Designing a minibinder against a phosphoesterase

Target phosphoesterase: MLIGIMSDSHDNLDNIEKAVNIFNQRKVDIVLHAGDLVSPFTANEFEKLKAKFIGVFGNNDGDKPFLIRRFKDIGELHDDPFTFEIDGKKVVLMHAPKFLDELLEDKRYDIVIYGHTHKVDVRKGTSLVINPGECGGWLYGKSTVAILDTKTLNPEIIDL

Starting binder: MSKRAKRLLKIWLKPYEFFKDEGYTEEEQERIFKTSARSMRVKYSDKQLDKLFERFKKEVAKLQ

Computed backbone of the complex, before any changes:
Amino acid sequence: MLIGIMSDSHDNLDNIEKAVNIFNQRKVDIVLHAGDLVSPFTANEFEKLKAKFIGVFGNNDGDKPFLIRRFKDIGELHDDPFTFEIDGKKVVLMHAPKFLDELLEDKRYDIVIYGHTHKVDVRKGTSLVINPGECGGWLYGKSTVAILDTKTLNPEIIDL
Amino acid sequence: MSKRAKRLLKIWLKPYEFFKDEGYTEEEQERIFKTSARSMRVKYSDKQLDKLFERFKKEVAKLQ
């Protein structure tokens, strides 16, 4: 299965559109958003996704009921951490983990996805730890998303 | 107006009809607008955000 991974889009509608186009072109099966969507109007771009969508809330997702309402027909939004299975892999999706190094050694998960720092981070230990970087590009000026094939567990970081 | 402020206004004017059709009050729109601006990592004071939201409302009025 192909997983699209994004985070910290922070209302950059142009970059959200680019990310959605890439994920649709690459025919990803599901998109995971590690938080900080921020405004309900971002749903206008996310509704164009052909993939399934699961997101967690970040620290800037202050109007959760408005976000849930607008994302109703797009996908699921959860408080972090949110755990689930994809293709037999145990996944945890979170925004701001407190003890990231411990998650690398945590046998409960095959894949750990997080955001918040706006920095790309790919580490392969007992679990695969992925931060896709910032989609929004506001903090560091480098906008990225990731695609992960569950068969290879080698994430591809894509510049927007 | 700064490049960042112009970008913020441009982003917000795209979903103008969304705010009107969804039935958000002006207070809710202002909160969503200010949260959006702060999340973009620009260091606006509250006074600067008030002025920017007033400018947004004026630009929206031009769109009718």

All structures and binding effects described here come from computation, not measurement.

Round 1. True or false: with E22→Y, the binder no longer binds the target as well as the starting design, our first reference. Prediction: False; it binds about as well. In the binder's loop after helix 1, E22 forms a salt bridge with target R69, whereas tyrosine lies against target R70. Trading a charge pair for packing appears to come out even, and the reference stands.

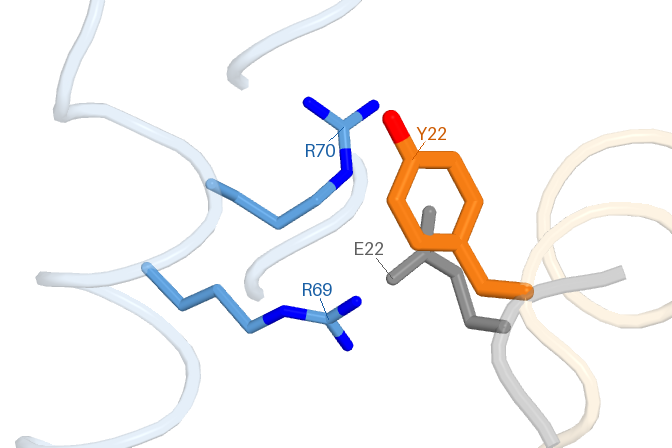
E22→Y beside target R69 and R70, with the old side chain gray, the new one orange and target residues blue. Dashes in these pictures mark polar contacts in a single prediction; the discussion ignores those that don't recur across predictions.

Round 2. Would R41→S likely compromise the binder's hold on the target? Prediction: Unlikely; the hold probably stays about the same. Binder R41, in the loop after helix 2, hydrogen-bonds to target H118 and rests on L139. The short serine makes no lasting contact, which suggests that arginine contributes little on balance. The reference is unchanged.

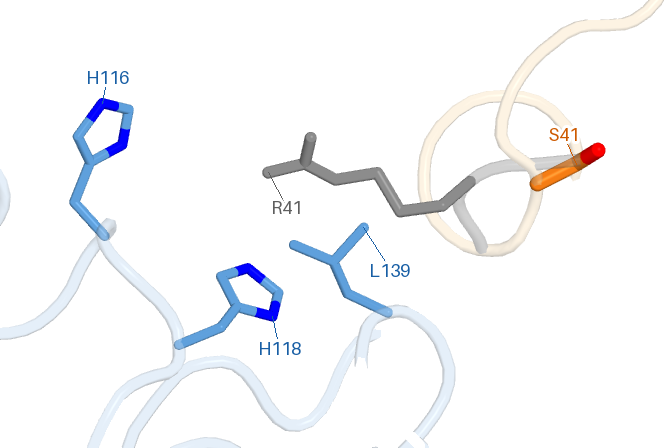
R41→S near target H116, H118 and L139.

Round 3. Does binding get worse or better with S39→K? Prediction: Much worse, most likely. Binder S39, on helix 2, nestles among target H10, V38 and N60 and makes a backbone hydrogen bond with H10. With lysine, the binder cannot be placed on the target with confidence. A long, charged side chain probably does not fit this niche, and serine stays.

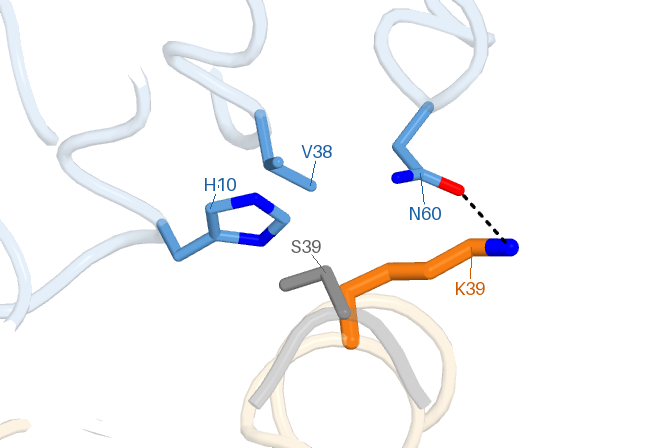
S39→K among target H10, V38 and N60.

Round 4. Does the binder bind the target better with R41→F? Prediction: Yes, better. Arginine's hydrogen bond to target H118 is gone, but phenylalanine packs against target H10, H118, W138 and L139. Since serine here made little difference, the gain probably comes from laying a flat, nonpolar ring against this largely aromatic patch. This design becomes the reference.

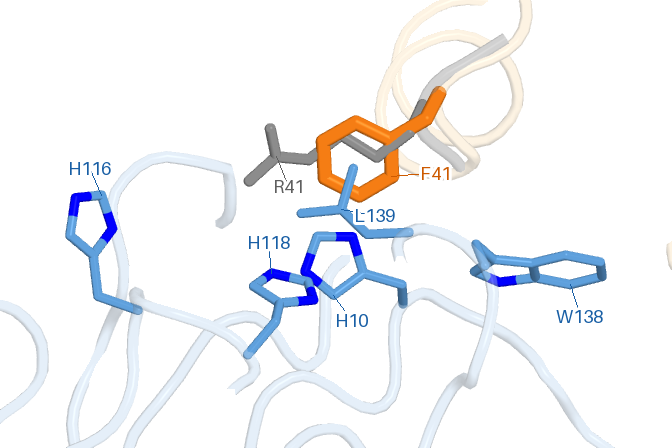
R41→F with target H10, H116, H118, W138 and L139.

Round 5. Does R7→K + P15→A compromise recognition of the target? Prediction: No, recognition improves. Both positions lie on binder helix 1. K7 rests on target W138 as arginine did, while A15 keeps proline's contact with target F41 but leaves L13. Binder R4 now reaches W138, and binder I11 and I32 meet target F41 as binder W12 loses it. Alanine suits a helix better than proline and may let this one settle differently, but neither swap is tested alone. Both enter the reference.

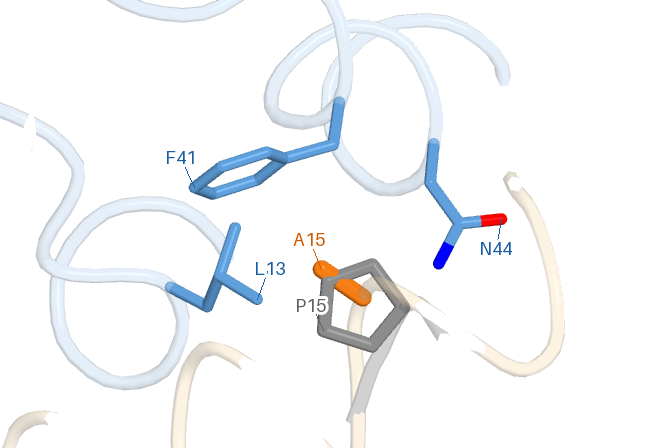
P15→A near target L13, F41 and N44.

Round 6. True or false: with K14→L + E22→D, the binder no longer binds as well as the reference. Prediction: True, it binds less well. On binder helix 1, K14 packs against target L13 and forms salt bridges with D14 and E45; leucine only grazes L13. Binder D22 keeps the salt bridge that E22 now makes with target R70. The lost lysine charge is the likelier cause, though this pair alone cannot show it. The pair is dropped.

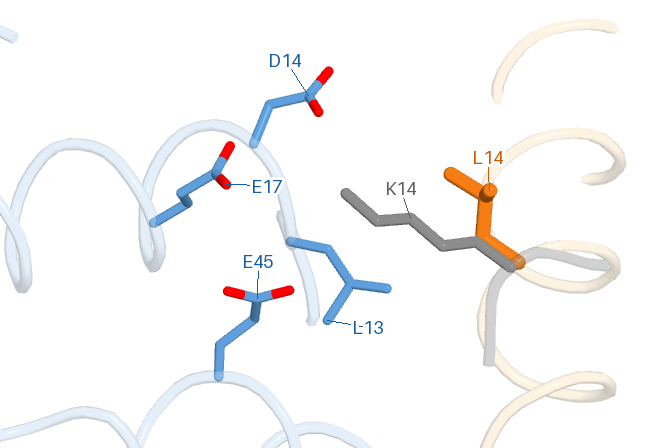
K14→L facing target L13, D14, E17 and E45.

Round 7. Would R31→K likely loosen the binder's hold? Prediction: Yes, likely loosening it. Binder R31, on helix 2, forms a salt bridge with target D63, while lysine finds no stable partner. Binder E28, I32 and F33 also lose packing against target F66, P40 and F41, respectively. Charge alone seems insufficient: arginine's longer reach and broad hydrogen-bonding tip may be what secures D63. R31 stays.

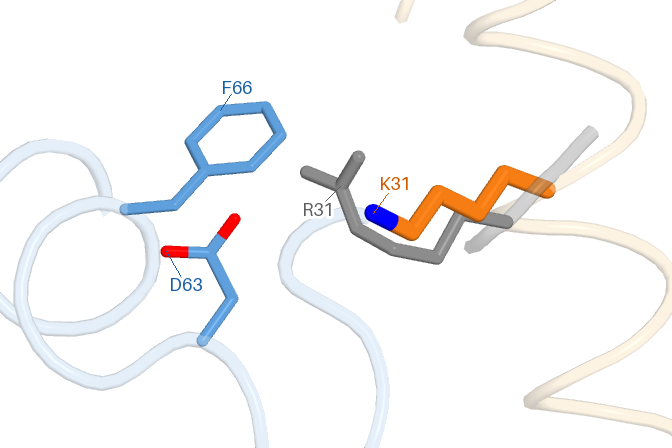
R31→K near target D63 and F66.

Round 8. Can you tell whether binding gets worse or better with K14→F? Prediction: Worse, most likely. Phenylalanine still packs against target L13, but the salt bridges to target D14 and E45 vanish, and binder F33 loses touch with target F41. Together with the leucine in round 6, this suggests that nonpolar contact cannot replace a positive charge beside these acidic residues. The reference keeps K14.

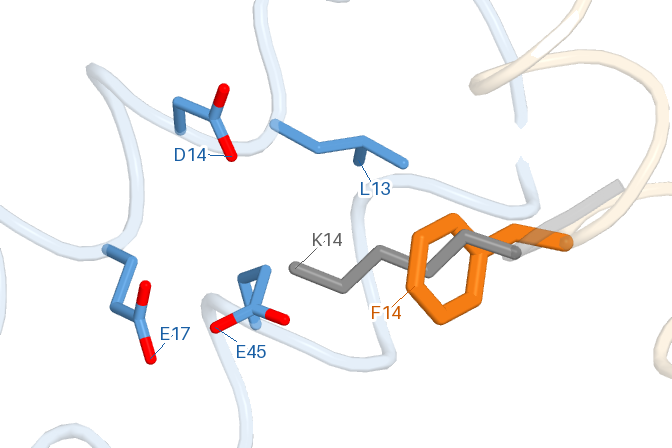
K14→F facing target L13, D14, E17 and E45.

Round 9. Does the binder bind better with R4→E? Prediction: No, worse. Near the start of binder helix 1, R4 lies against target W138. Glutamate makes no persistent contact, and binder F41 also comes away from W138. An electron-rich tryptophan ring generally favors a positive neighbor over a negative one, which may explain the loss. R4 is retained.

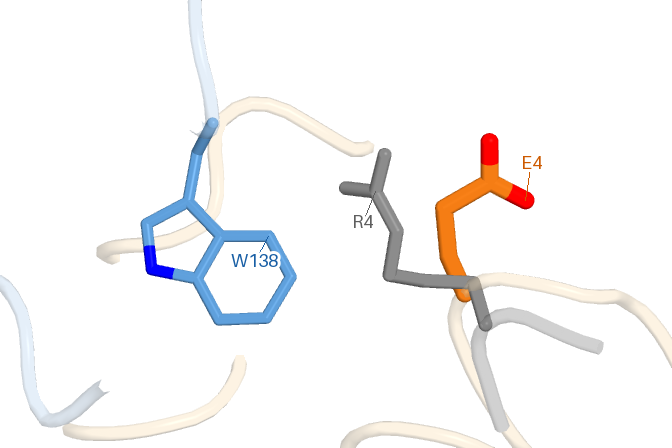
R4→E beside target W138.

Round 10. Does M40→E compromise recognition of the target? Prediction: Yes, severely. At the end of binder helix 2, either side chain packs against target W138. Binder R4 gains a hydrogen bond to the W138 backbone, but binder F41 loses that tryptophan and binder E28 loses target F66. Replacing oily methionine with a negative charge, close to acidic target D11, probably costs more than these contacts reveal. M40 stays.

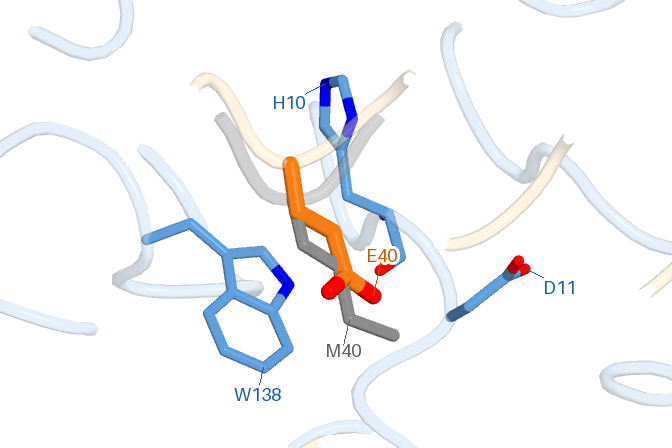
M40→E near target H10, D11 and W138.

Round 11. True or false: with A15→L, the binder no longer binds as well as the reference. Prediction: True, it binds less well. Alanine touches target F41, and leucine adds target L13. Binder F18 and Y24 also pick up contacts, but binder I11, E28 and I32 lose theirs with target F41, P40 and F66, respectively. The larger side chain seems to shift the binder at the expense of established packing, so A15 remains.

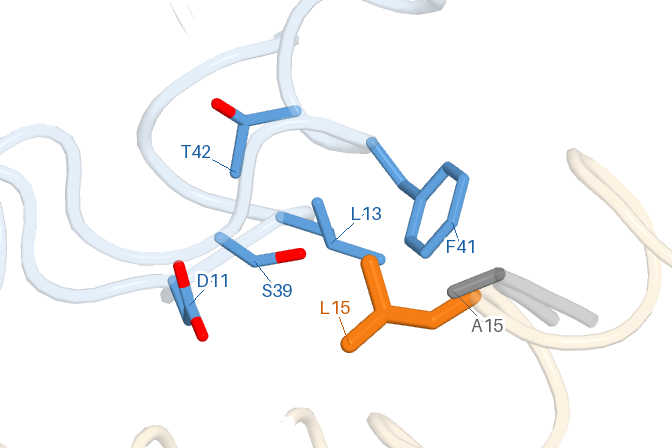
A15→L with target D11, L13, S39, F41 and T42.

Round 12. Would E22→D on its own likely compromise the binder's hold? Prediction: Unlikely; the hold would probably tighten. Aspartate keeps the salt bridge to target R70 and adds a backbone hydrogen bond with R69. Binder Y24 gains target P40, W12 regains target F41, and R4 hydrogen-bonds to the target W138 backbone. Binder I32 and F33 leave target F41, and binder F41 leaves target H10. The shorter acid may seat the loop more closely than glutamate or tyrosine does. This is the new reference, and it points to K14→L as the source of the loss in round 6.

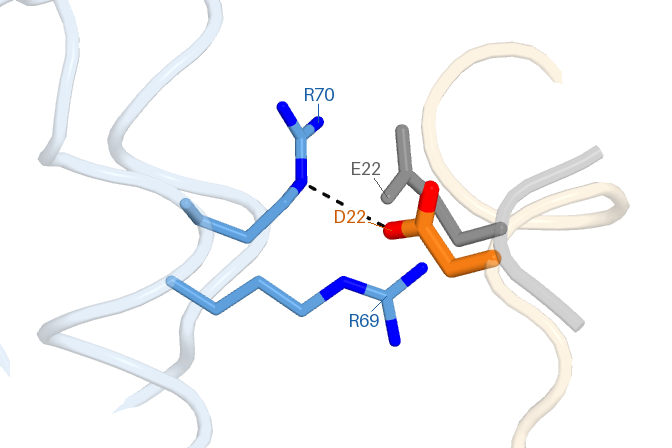
E22→D beside target R69 and R70.

Round 13. Is binding worse or better with I32→T + F56→Y? Prediction: Far worse, most likely. Binder I32, on helix 2, packs against target S39, P40 and F66, whereas threonine touches only target F41. Position 56, on binder helix 3, has no lasting target contact with either ring. Suspicion falls on the threonine, although the pair cannot separate the two effects. Neither swap is kept.

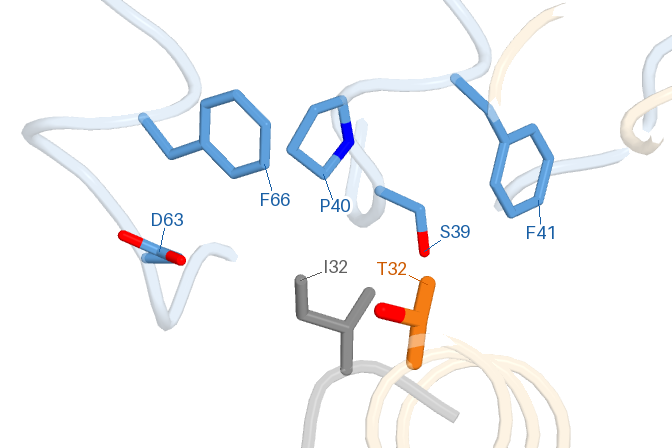
I32→T among target S39, P40, F41, D63 and F66.

Round 14. Does the binder bind better with I32→T alone? Prediction: No, far worse, so this swap is enough for a large loss without F56→Y. Threonine again trades target S39, P40 and F66 for target F41. As in round 13, binder W12 loses target F41, Y24 loses P40, and D22 loses its hydrogen bond with R69; added contacts from binder F18 do not compensate. A smaller, more polar side chain probably leaves this hydrophobic patch poorly filled. I32 stays.

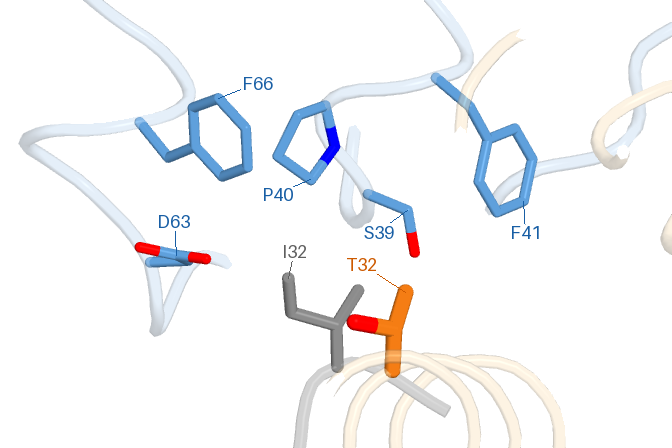
I32→T, as a single swap, with target S39, P40, F41, D63 and F66.

Round 15. Does E28→W compromise recognition of the target? Prediction: Yes, greatly. On binder helix 2, glutamate and tryptophan both lie against target F66. Binder S39 gains a hydrogen bond to target H10, but binder R4, D22 and Y24 lose their packing on target W138, hydrogen bond with R69 and packing on P40, respectively. The bulky ring may push the binder out of position, even though it has an aromatic partner. The reference keeps E28.

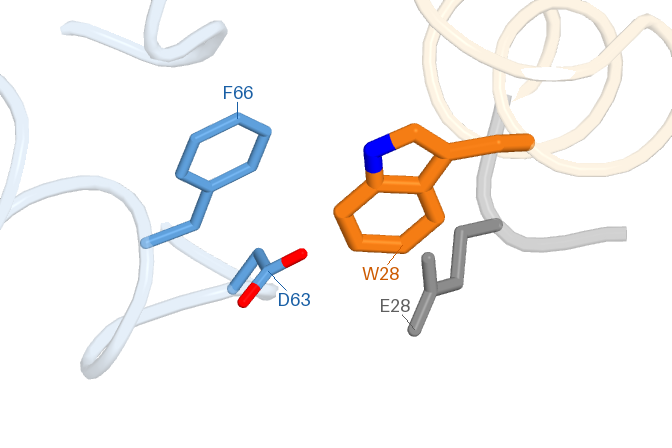
E28→W near target D63 and F66.

Round 16. True or false: with R38→Y, the binder no longer binds as well as the reference. Prediction: True, it binds far less well. Binder R38, on helix 2, has no regular contact with the target, yet the tyrosine variant yields no reliable bound arrangement. The contacts do not explain this result. R38 is retained.

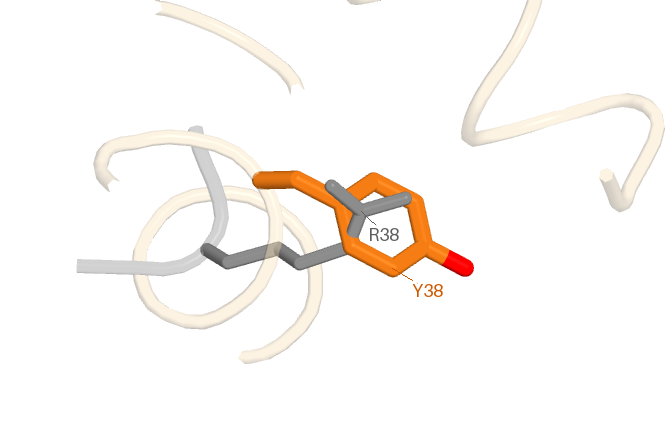
R38→Y, with no target residue close enough to be drawn.

Round 17. Would L8→A + D22→E likely compromise the binder's hold? Prediction: Yes, likely weakening it. On binder helix 1, L8 has no sustained target contact, and alanine just brushes target W138. Binder E22 keeps the salt bridge to target R70 but loses the backbone hydrogen bond with R69. Binder I11 and W12 leave target F41 and Y24 leaves P40, while I11 gains target N12 and I32 gains target F41. Undoing round 12 plausibly accounts for the loss, but the share of L8→A is unknown. The pair is dropped.

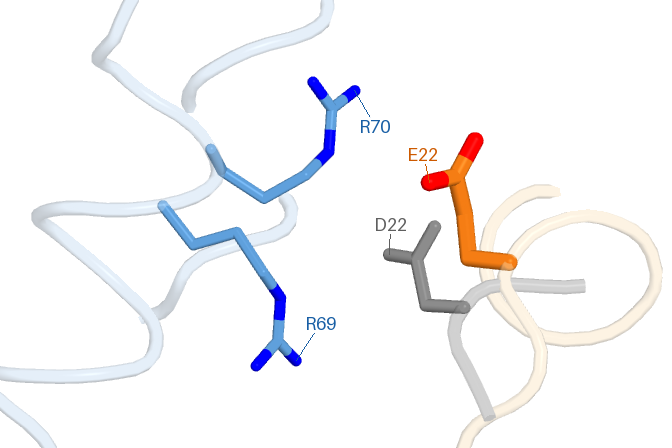
D22→E beside target R69 and R70.

The best design is the reference from round 12, carrying R7→K + P15→A + E22→D + R41→F. It is predicted to bind far better than the starting design, and its interface is modelled with confidence.

Final binder: MSKRAKKLLKIWLKAYEFFKDDGYTEEEQERIFKTSARSMFVKYSDKQLDKLFERFKKEVAKLQ

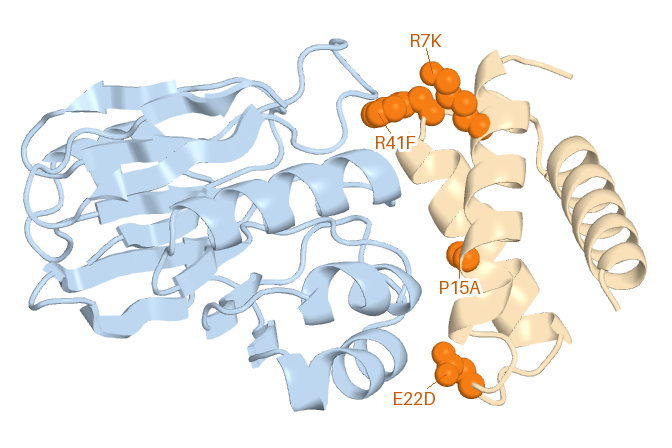
The final complex, with the target pale blue, the binder pale orange and side chains that differ from the start shown as orange spheres.

What does this target want from a binder? The predictions favor close packing on two patches. Target P40, F41 and F66 are covered by binder I11, W12, A15, F19, Y24, E28 and I32, where position 32 does best with hydrophobic isoleucine and position 15 with alanine rather than leucine. Target W138 and L139 favor an aromatic ring at binder position 41, with nonpolar M40 and positively charged R4 also lying against W138, alongside K7 and I11.

Around these patches, the predictions favor well-matched polar partners: binder K14 for target D14, arginine at binder 31 for target D63, and a short aspartate at binder 22 for target R69 and R70. Binder S39 suits the tight niche by target H10, V38 and N60, while binder S36, never varied, hydrogen-bonds to target D11.

The same predictions argue against glutamate at binder positions 4 and 40, nonpolar replacements at 14, extra bulk at 15 and 28, lysine at 31 and 39, and threonine at 32. They also favor keeping binder R38 over tyrosine, though no target contact shows why.